Client: Which surface of the target does this antibody Fv cover?

Consultant: It covers a loop and the neighboring helices and strands of an ArnR1-like winged helix-turn-helix domain-containing protein from Sulfolobaceae. The structures and binding effects all come from computation, and none is measured.

Client: The target sequence is: MPTLNEFEYPIYYLEILKRLNEPKGIRQLEKETGLNYHKIYNALKNLEIDGIVSRRDAGKEKLYYLTEKGYELLRKLRVILIE

The starting Fv is: VH: EVQLQQSGAELVKPGASVKISCKASGYTFTDHYMNWVKQSRGKSLEWIGYIYPGTGNTNYNQRFKGKATLTVDKSSSTAYIQLNSLTSEDSAVYYCARQGEIGPMRFSYWGQGTSVTVSS VL: DIVMTQTTSSLSASLGDRVTISCRASQDVHKYLNWYQQKPDGTVKLLLYYASYLQSGVPSRFSGSGSGTDYSLTISNLEPEDIATYYCQQAFSSPLTFGGGTKLEIK

Predicted structure:
Amino acid sequence: MPTLNEFEYPIYYLEILKRLNEPKGIRQLEKETGLNYHKIYNALKNLEIDGIVSRRDAGKEKLYYLTEKGYELLRKLRVILIE
Amino acid sequence: EVQLQQSGAELVKPGASVKISCKASGYTFTDHYMNWVKQSRGKSLEWIGYIYPGTGNTNYNQRFKGKATLTVDKSSSTAYIQLNSLTSEDSAVYYCARQGEIGPMRFSYWGQGTSVTVSS
Amino acid sequence: DIVMTQTTSSLSASLGDRVTISCRASQDVHKYLNWYQQKPDGTVKLLLYYASYLQSGVPSRFSGSGSGTDYSLTISNLEPEDIATYYCQQAFSSPLTFGGGTKLEIK
């Protein structure tokens, strides 16, 4: 059973992860979350190291997306957050 | 339950504009992306774009830039698409569709569709 | 743009049959792949998302599989209500794109 204790990141990381419904760059995530660039950059860096997100080049910017591991983490947390 | 109720069918002349409404209920309107999809008779579905009602932020399929404008009215939980400079190629059924909550952008709930007919 | 190809545009099958509908992406979509059912009256319904997860309220006779560029939808034990057109859709790259559809008829 998933719990919030399995989410070992600052809570604002959830706001970033929820918006990765398609690959997105930091500027788009800034617009959608209201978080500043540096918070998003550091969050994505840490999430990428842990295999929760990955990135691809899209010319002028990098786009981040959920890995299968990242999706499964959010799916487990959805049961807890909705209830 | 989530419901998306679209405005009625439109019969319009070339060169005119039309604005289709999509009234949402059963969820927090500002928390979920609203998408618009076009389907010409006998053809596949085409994604037009989305709007995030909480911020008004939009993302358009390049093919529809200049043709379509997406807006919302948060107070009435209603999303709109305006189509400009109509031609016969704009005749289609237009759907609004709400995104699911997690995972890839998917259209979890659909409006009933609004038929637009552009007659010469 | 990522092109989604459903090479079978229509197919007929008998009640109780098992059918598989294929969808190919022009590049890896990393399981960002959804399936929709459009009934003859125009009603559209999400069936599967992230390649294989079943949307709430969808019968378990629908299943999905695939990775990379190749995905499929399988319908087991066909029922009369399965008369519809089935579309795949990728959400990995903007613009979001749909396959051409596969019309399923029951003979």
């Amino acid at each position: 059973m998933p719990t919030l204790n399995e989410f070992e990141y600052p809570i604002y990381y959830l706001e970033i992860l929820k918006r990765l419904n398609e690959p997105k760059g930091i500027r788009q995530l800034e617009k959608e979350t209201g978080l500043n660039y540096h918070k998003i950059y550091n969050a994505l860096k840490n999430l990428e190291i842990d295999g929760i997100v990955s990135r691809r080049d899209a010319g002028k910017e990098k786009l981040y997306y959920l890995t299968e591991k990242g999706y499964e983490l959010l799916r487990k947390l959805r049961v807890i957050l909705i209830e | 339950e989530v419901q998306l109720q679209q405005s009625g069918a439109e019969l319009v002349k070339p060169g005119a504009s039309v604005k289709i409404s999509c009234k949402a209920s059963g969820y927090t309107f500002t928390d979920h992306y609203m998408n618009w999809v076009k389907q010409s008779r006998g053809k596949s579905l085409e994604w037009i774009g989305y709007i995030y009602p909480g911020t008004g932020n939009t993302n358009y399929n390049q093919r529809f830039k200049g043709k379509a404008t997406l807006t919302v009215d948060k107070s009435s939980s209603t999303a709109y698409i305006q189509l400009n400079s109509l031609t016969s190629e704009d005749s289609a059924v237009y759907y609004c569709a709400r995104q699911g909550e997690i995972g890839p952008m998917r259209f979890s709930y659909w409006g009933q569709g609004t038929s637009v007919t552009v007659s010469s | 743009d990522i092109v989604m190809t459903q090479t079978t545009s229509s197919l007929s099958a008998s009640l109780g049959d098992r059918v598989t509908i294929s969808c190919r992406a022009s590049q890896d979509v990393h399981k960002y792949l959804n399936w929709y059912q459009q009934k003859p009256d125009g009603t559209v319904k999400l069936l599967l998302y992230y390649a294989s997860y079943l949307q709430s309220g969808v019968p378990s006779r629908f299943s999905g599989s695939g990775s990379g560029t190749d995905y499929s939808l399988t319908i087991s034990n066909l029922e009369p209500e399965d008369i519809a057109t089935y579309y795949c859709q990728q959400a990995f790259s903007s613009p979001l794109t749909f396959g051409g559809g596969t019309k399923l008829e029951i003979k």

How do they meet?

Consultant: I number each chain sequentially, without an antibody scheme, and mark binder residues VH or VL; unmarked residues are the target's. VH Gln99 and VH Met105 hold loop residue Asn21, while VH tyrosines reach Arg19, Glu22, Lys24 and Glu32. VL aromatics cover Pro23, Tyr65 and the helix bearing Glu68 and Tyr71.

Client: What does VL p.Tyr50Phe/p.Ser94Asn/p.Leu96Asn do?

Consultant: It is predicted to strengthen binding greatly and becomes the reference, the design that subsequent variants build on. VL Phe50 keeps the packing against Glu68 and Tyr71 and adds Thr67, perhaps fitting better without the hydroxyl. VL position 94 still only grazes Glu22, and VL position 96 loses its faint contact there. VL Tyr53 also gains a hydrogen bond to Glu68. No single substitution can take the credit.

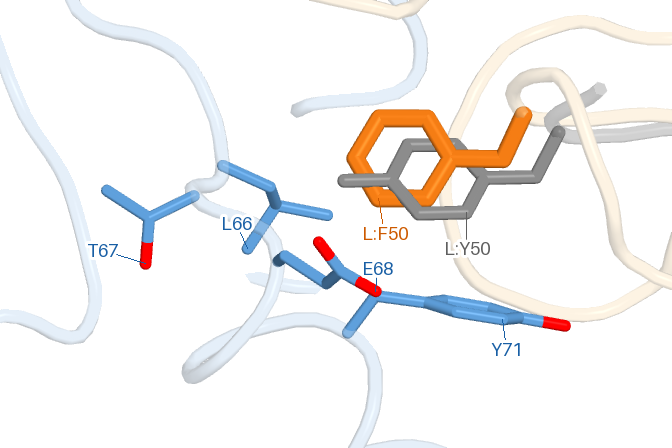
VL p.Tyr50Phe, with the old side chain gray, the new one orange, and target Thr67, Glu68 and Tyr71 blue. Throughout, dashed lines are the polar contacts of just the one model drawn; the text follows the consensus of the predictions, so the two can differ.

Client: How about VH p.Tyr33Phe?

Consultant: That is computed to be unfavorable. The ring still rests against Asn21, but the hydrogen bonds to Lys24 and Glu32 disappear with the hydroxyl. This charged patch appears to want a polar tip on the ring.

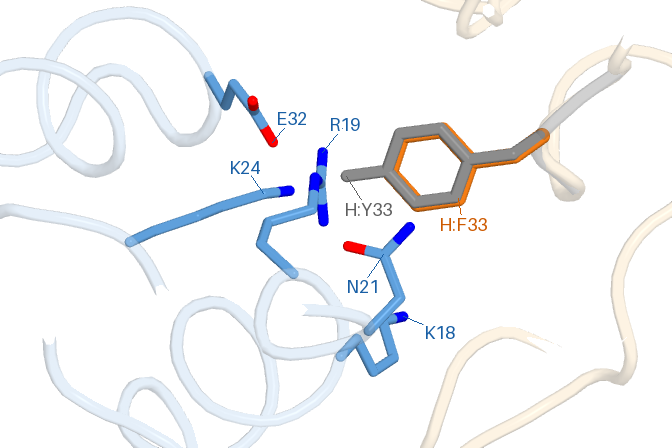
VH p.Tyr33Phe with target Asn21, Lys24 and Glu32.

Client: And VH p.Arg106Asp, in CDR-H3?

Consultant: It is expected to enhance affinity and is carried forward. The arginine only brushes Tyr71, and the aspartate has no stable target contact. Elsewhere, VH Ile102 gains packing against Arg75 and VL Asn94 a hydrogen bond to Glu22, although VL Tyr49 leaves Tyr71 and VL Phe50 leaves Thr67. A negative charge may simply suit a loop facing Arg75 and Arg78.

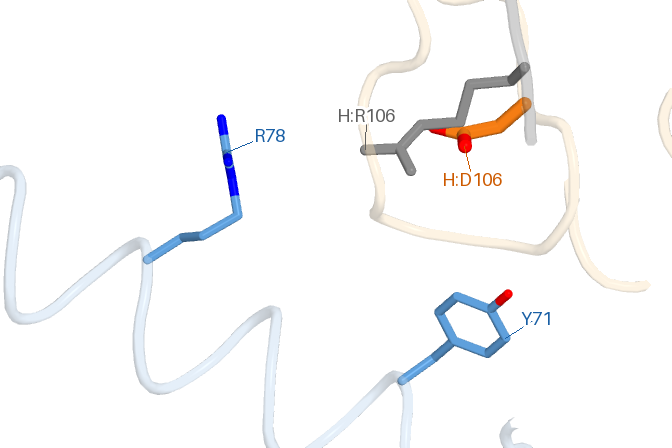
VH p.Arg106Asp with target Tyr71 and Arg78.

Client: What happens with VH p.Glu101Tyr/p.Ile102Leu/p.Asp106Arg?

Consultant: This variant is inferior by the score, so the reference stays. VH position 101 trades its salt bridge with Arg78 for packing, and VH position 102 shifts from Arg75, where it has a backbone hydrogen bond, to Lys18 and Arg78. The restored VH Arg106 puts a positive charge near Arg78. Poorer charge pairing is plausible, though the effects are entangled.

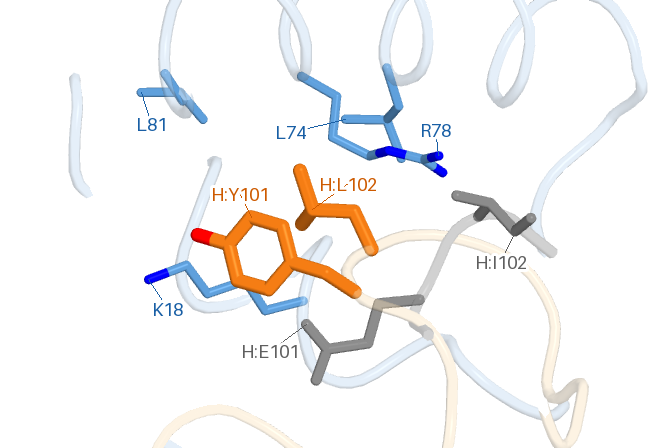
VH p.Glu101Tyr/p.Ile102Leu with target Lys18, Leu74 and Arg78, the old binder superposed on the new pose.

Client: How does VH p.Asn57Asp fare?

Consultant: It is predicted to weaken binding. This CDR-H2 side chain lies against Glu32 as asparagine and against Lys31 as aspartate. The two are nearly the same shape, so repulsion from Glu32 is a reasonable inference.

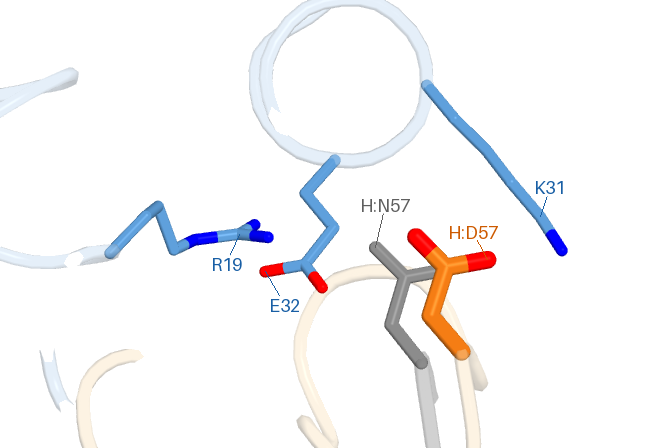
VH p.Asn57Asp with target Arg19, Lys31 and Glu32.

Client: What about VH p.Gly103Ile?

Consultant: It is predicted to be severely damaging. Glycine makes only glancing contact with Tyr71, whereas isoleucine packs against it, so the contacts don't explain the loss. CDR-H3 may need glycine's small size or backbone freedom here.

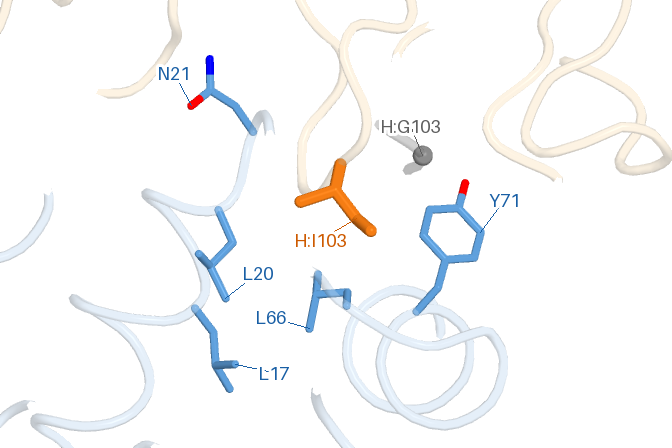
VH p.Gly103Ile with target Leu20, Asn21 and Tyr71, the old binder superposed on the new pose.

Client: And VL p.Tyr32Asn, in CDR-L1?

Consultant: This is expected to reduce affinity sharply. The tyrosine lies against Tyr65 and hydrogen-bonds to the backbone of Leu66, while asparagine makes no lasting contact. Its amide can form hydrogen bonds too, but probably cannot reach that far.

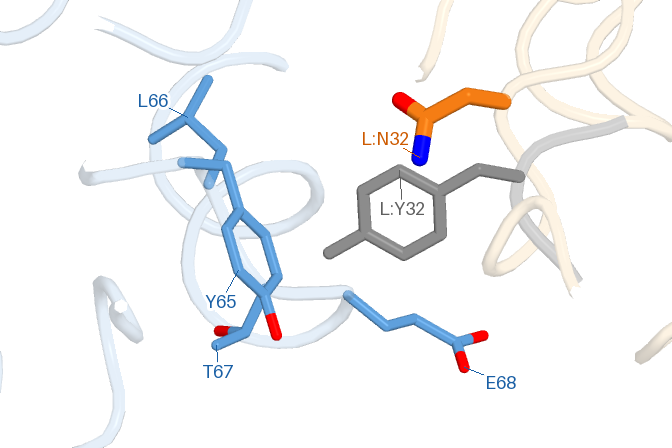
VL p.Tyr32Asn with target Tyr65 and Leu66.

Client: What comes of VH p.Gln99Tyr/p.Gly100Pro with VL p.Tyr53Ala?

Consultant: The combination is computed to be highly unfavorable. VH Tyr99 keeps the hydrogen bond and packing with Asn21, and VH Pro100 makes fuller contact with Arg78. VL Ala53 still touches Arg75 but loses the tyrosine's hydrogen bonds to Glu68 and Glu72. Salt bridges also rearrange, with VH Glu101 turning to Lys18 and VH Asp106 taking over Arg78. The lost hydrogen bonds, a reshaped CDR-H3, or both could be responsible.

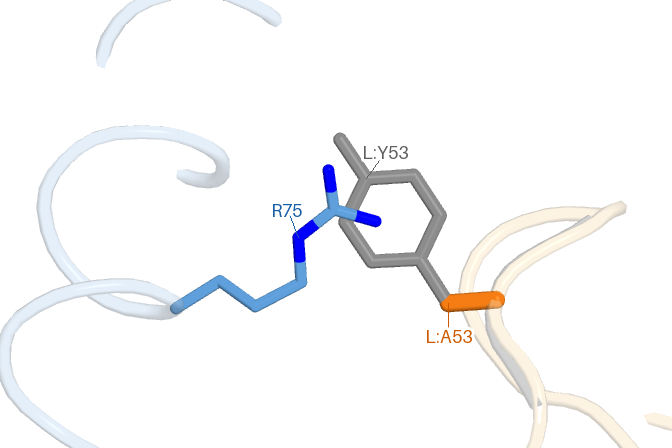
VL p.Tyr53Ala with target Arg75, the old binder superposed on the new pose.

Client: How about VH p.Pro104Arg with VL p.Tyr32Leu?

Consultant: Together they are predicted to weaken binding. VH Arg104 keeps proline's contact with Tyr71 but brings a like charge near Arg78. VL Leu32 packs against Tyr65 and Tyr71, yet has no hydroxyl for the Leu66 backbone. VH Gln99 also loses its hydrogen bond to Asn21. New CDR-H3 contacts with Leu17 and Pro23 apparently fail to compensate.

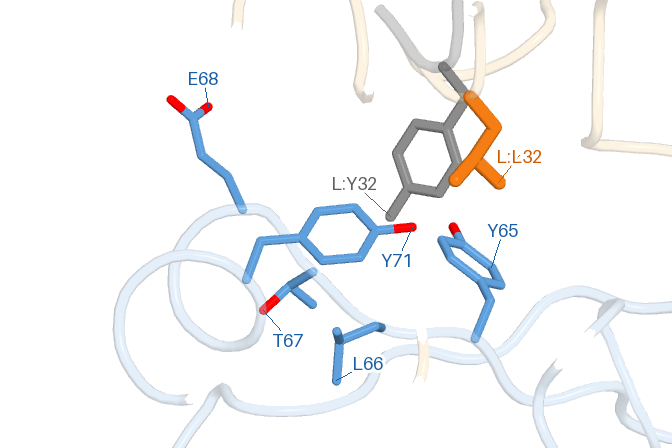
VL p.Tyr32Leu with target Tyr65, Leu66 and Tyr71.

Client: What does VH p.Asn57Gln/p.Pro104Phe do?

Consultant: By the score, it is far inferior to the reference. VH Gln57 keeps Glu32 and adds Lys31, and VH Phe104 still meets Tyr71, so the local contacts explain little. However, VH Glu101 loses its salt bridge with Arg78, and VH Ile102 leaves Arg75. Proline may hold the loop in a useful shape, though this pair doesn't isolate it.

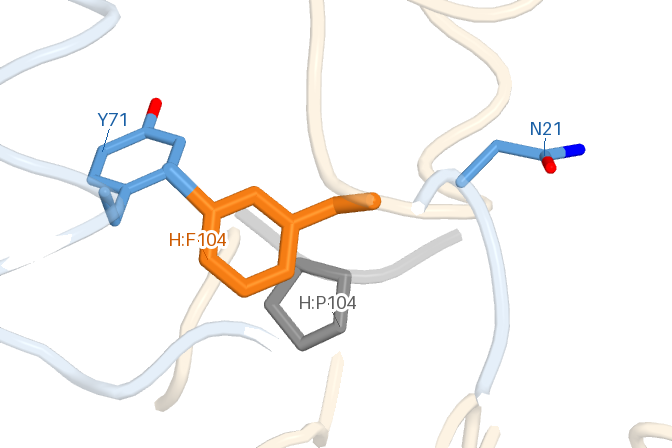
VH p.Pro104Phe with target Asn21 and Tyr71.

Client: And VH p.Thr55His with VL p.Tyr49Thr?

Consultant: This pair is predicted to be advantageous and joins the reference. VH position 55 goes from skimming Arg19 and Glu32 to skimming only Glu32. VL position 49, in the framework, gives up packing against Arg75 and just brushes Tyr71. Neither change explains the gain directly. Elsewhere, VL His30 gains Tyr65, and VL Tyr32 adds Asn21 and a hydrogen bond to the Leu20 backbone, while VH tyrosines lose some packing. The Fv may settle in a way that favors CDR-L1.

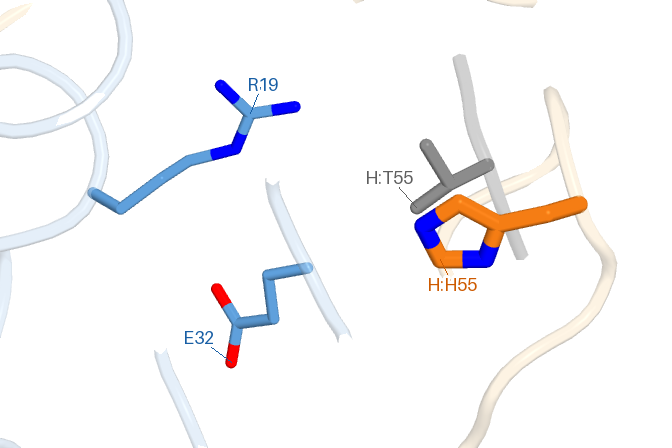
VH p.Thr55His with target Arg19 and Glu32.

Client: How does VH p.Gln99Ser/p.Pro104Arg compare?

Consultant: It is expected to reduce affinity greatly. Serine hardly reaches Asn21, which glutamine both packs against and hydrogen-bonds to. VH Arg104 again touches Tyr71 with its charge near Arg78, and the VH Glu101 salt bridge is lost. A looser hold on Asn21 and charge repulsion may both contribute.

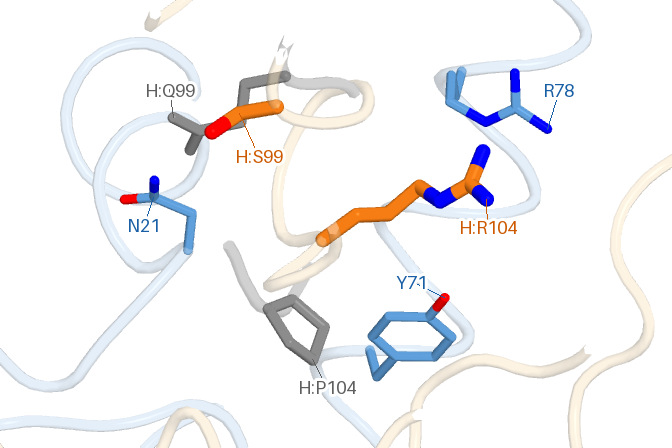
VH p.Gln99Ser/p.Pro104Arg with target Asn21, Tyr71 and Arg78.

Client: What about VH p.Glu101Val/p.Gly103Arg with VL p.Phe92Arg?

Consultant: That variant is computed to be strongly unfavorable. It has no reliable predicted placement on the target, so its contacts are unknown. In the reference, VH Glu101 pairs with Arg78, VH Gly103 lies lightly against Leu20, Asn21, Leu66 and Tyr71, and VL Phe92 covers Pro23, Arg56 and Tyr65. Losing the acid, crowding the glycine site or placing arginine beside Arg56 could each hurt.

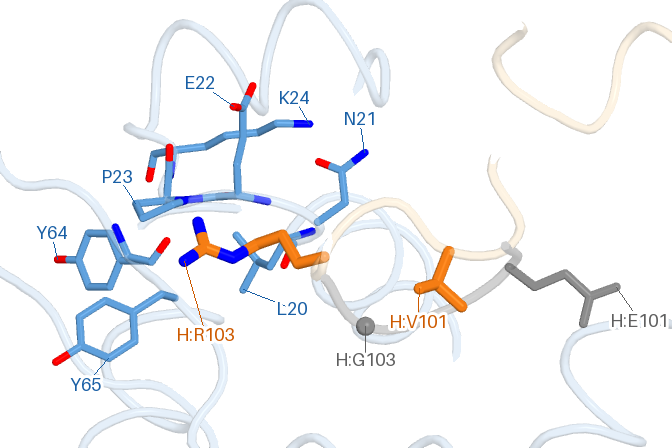
VH p.Glu101Val/p.Gly103Arg with target Leu20, Asn21, Glu22 and Tyr65, the variant superposed on the earlier design's pose.

Client: What happens with VH p.Tyr33Gln and VL p.Phe92Tyr?

Consultant: They are predicted to be damaging. VL Tyr92 keeps the phenylalanine's packing and adds a hydrogen bond to Arg56. VH Gln33, however, loses the bond to Glu32 and only grazes Asn21. The VH Gln99 packing and VH Glu101 salt bridge also go. These losses seem to outweigh the new bond, whose value alone is unknown.

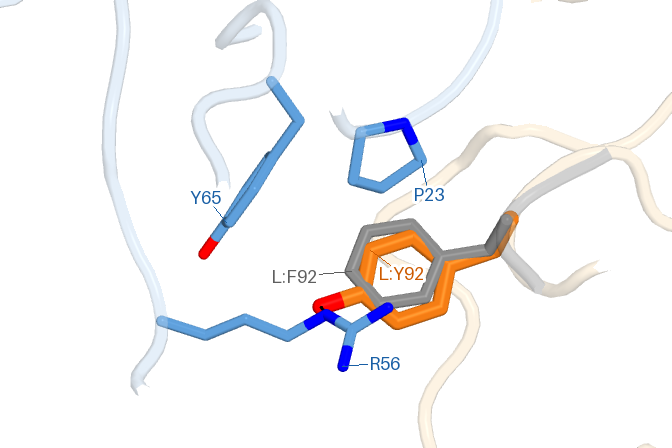
VL p.Phe92Tyr with target Pro23, Arg56 and Tyr65.

Client: And VL p.Phe50Tyr/p.Tyr53Arg, in CDR-L2?

Consultant: This is predicted to weaken binding substantially, so the reference stands. VL Tyr50 gains a hydrogen bond to the Glu68 backbone but loses Thr67. VL Arg53 forms a salt bridge with Glu72, but gives up the tyrosine's contacts with Glu68 and Tyr71 and sits against the like-charged Arg75. VL His30 and VL Tyr32 also lose contacts. A neutral, polar ring probably suits this helix of mixed charge better than arginine, though the two substitutions are not separated.

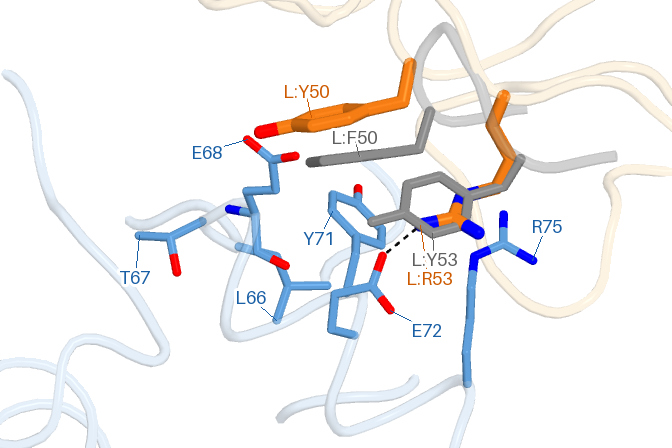
VL p.Phe50Tyr/p.Tyr53Arg with target Thr67, Glu68, Tyr71, Glu72 and Arg75.

Client: Which design is best overall?

Consultant: The one carrying VH p.Thr55His/p.Arg106Asp and VL p.Tyr49Thr/p.Tyr50Phe/p.Ser94Asn/p.Leu96Asn. It is far superior to the start by the score, and its interface is predicted with confidence. Its sequence is: VH: EVQLQQSGAELVKPGASVKISCKASGYTFTDHYMNWVKQSRGKSLEWIGYIYPGHGNTNYNQRFKGKATLTVDKSSSTAYIQLNSLTSEDSAVYYCARQGEIGPMDFSYWGQGTSVTVSS VL: DIVMTQTTSSLSASLGDRVTISCRASQDVHKYLNWYQQKPDGTVKLLLTFASYLQSGVPSRFSGSGSGTDYSLTISNLEPEDIATYYCQQAFSNPNTFGGGTKLEIK

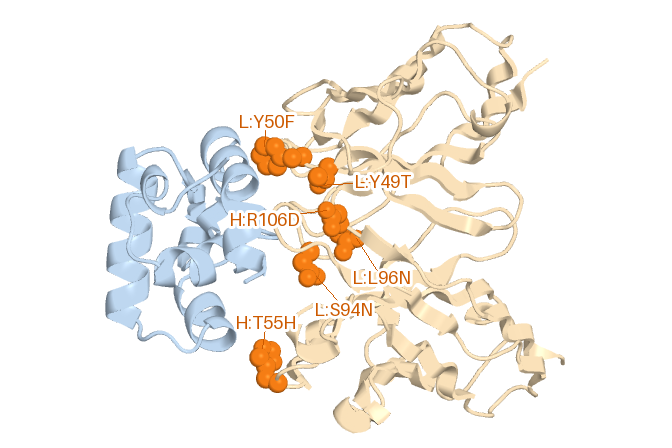
The whole final complex, with the target pale blue, the binder pale orange, and side chains that differ from the start as orange spheres.

Client: So what does this target want from a binder?

Consultant: The predictions favor an aromatic VL surface: VL Tyr32 reaching the backbones of Leu20 and Leu66, VL Phe50 and VL Tyr53 covering the helix around Tyr71, and a ring at VL position 92 over Pro23, Arg56 and Tyr65. Beside them, VL Lys31 pairs with Glu68.

On VH, they favor the hydroxyl of VH Tyr33 for Glu32, and the VH Gln99 side chain and VH Met105 backbone for Asn21. CDR-H3 does best with hydrophobic VH Ile102 against the helix, compact VH Gly103 and VH Pro104, and acidic VH Glu101 and VH Asp106 to complement the region around Arg78.

They disfavor positive charge near Arg75 and Arg78, an acid at VH position 57, bulk at VH position 103, and shortening the hydrogen-bonding tyrosines at VH position 33 and VL positions 32 and 53, though some of this rests on combined substitutions. The predicted gains come from variants that preserve the central contacts and adjust their surroundings.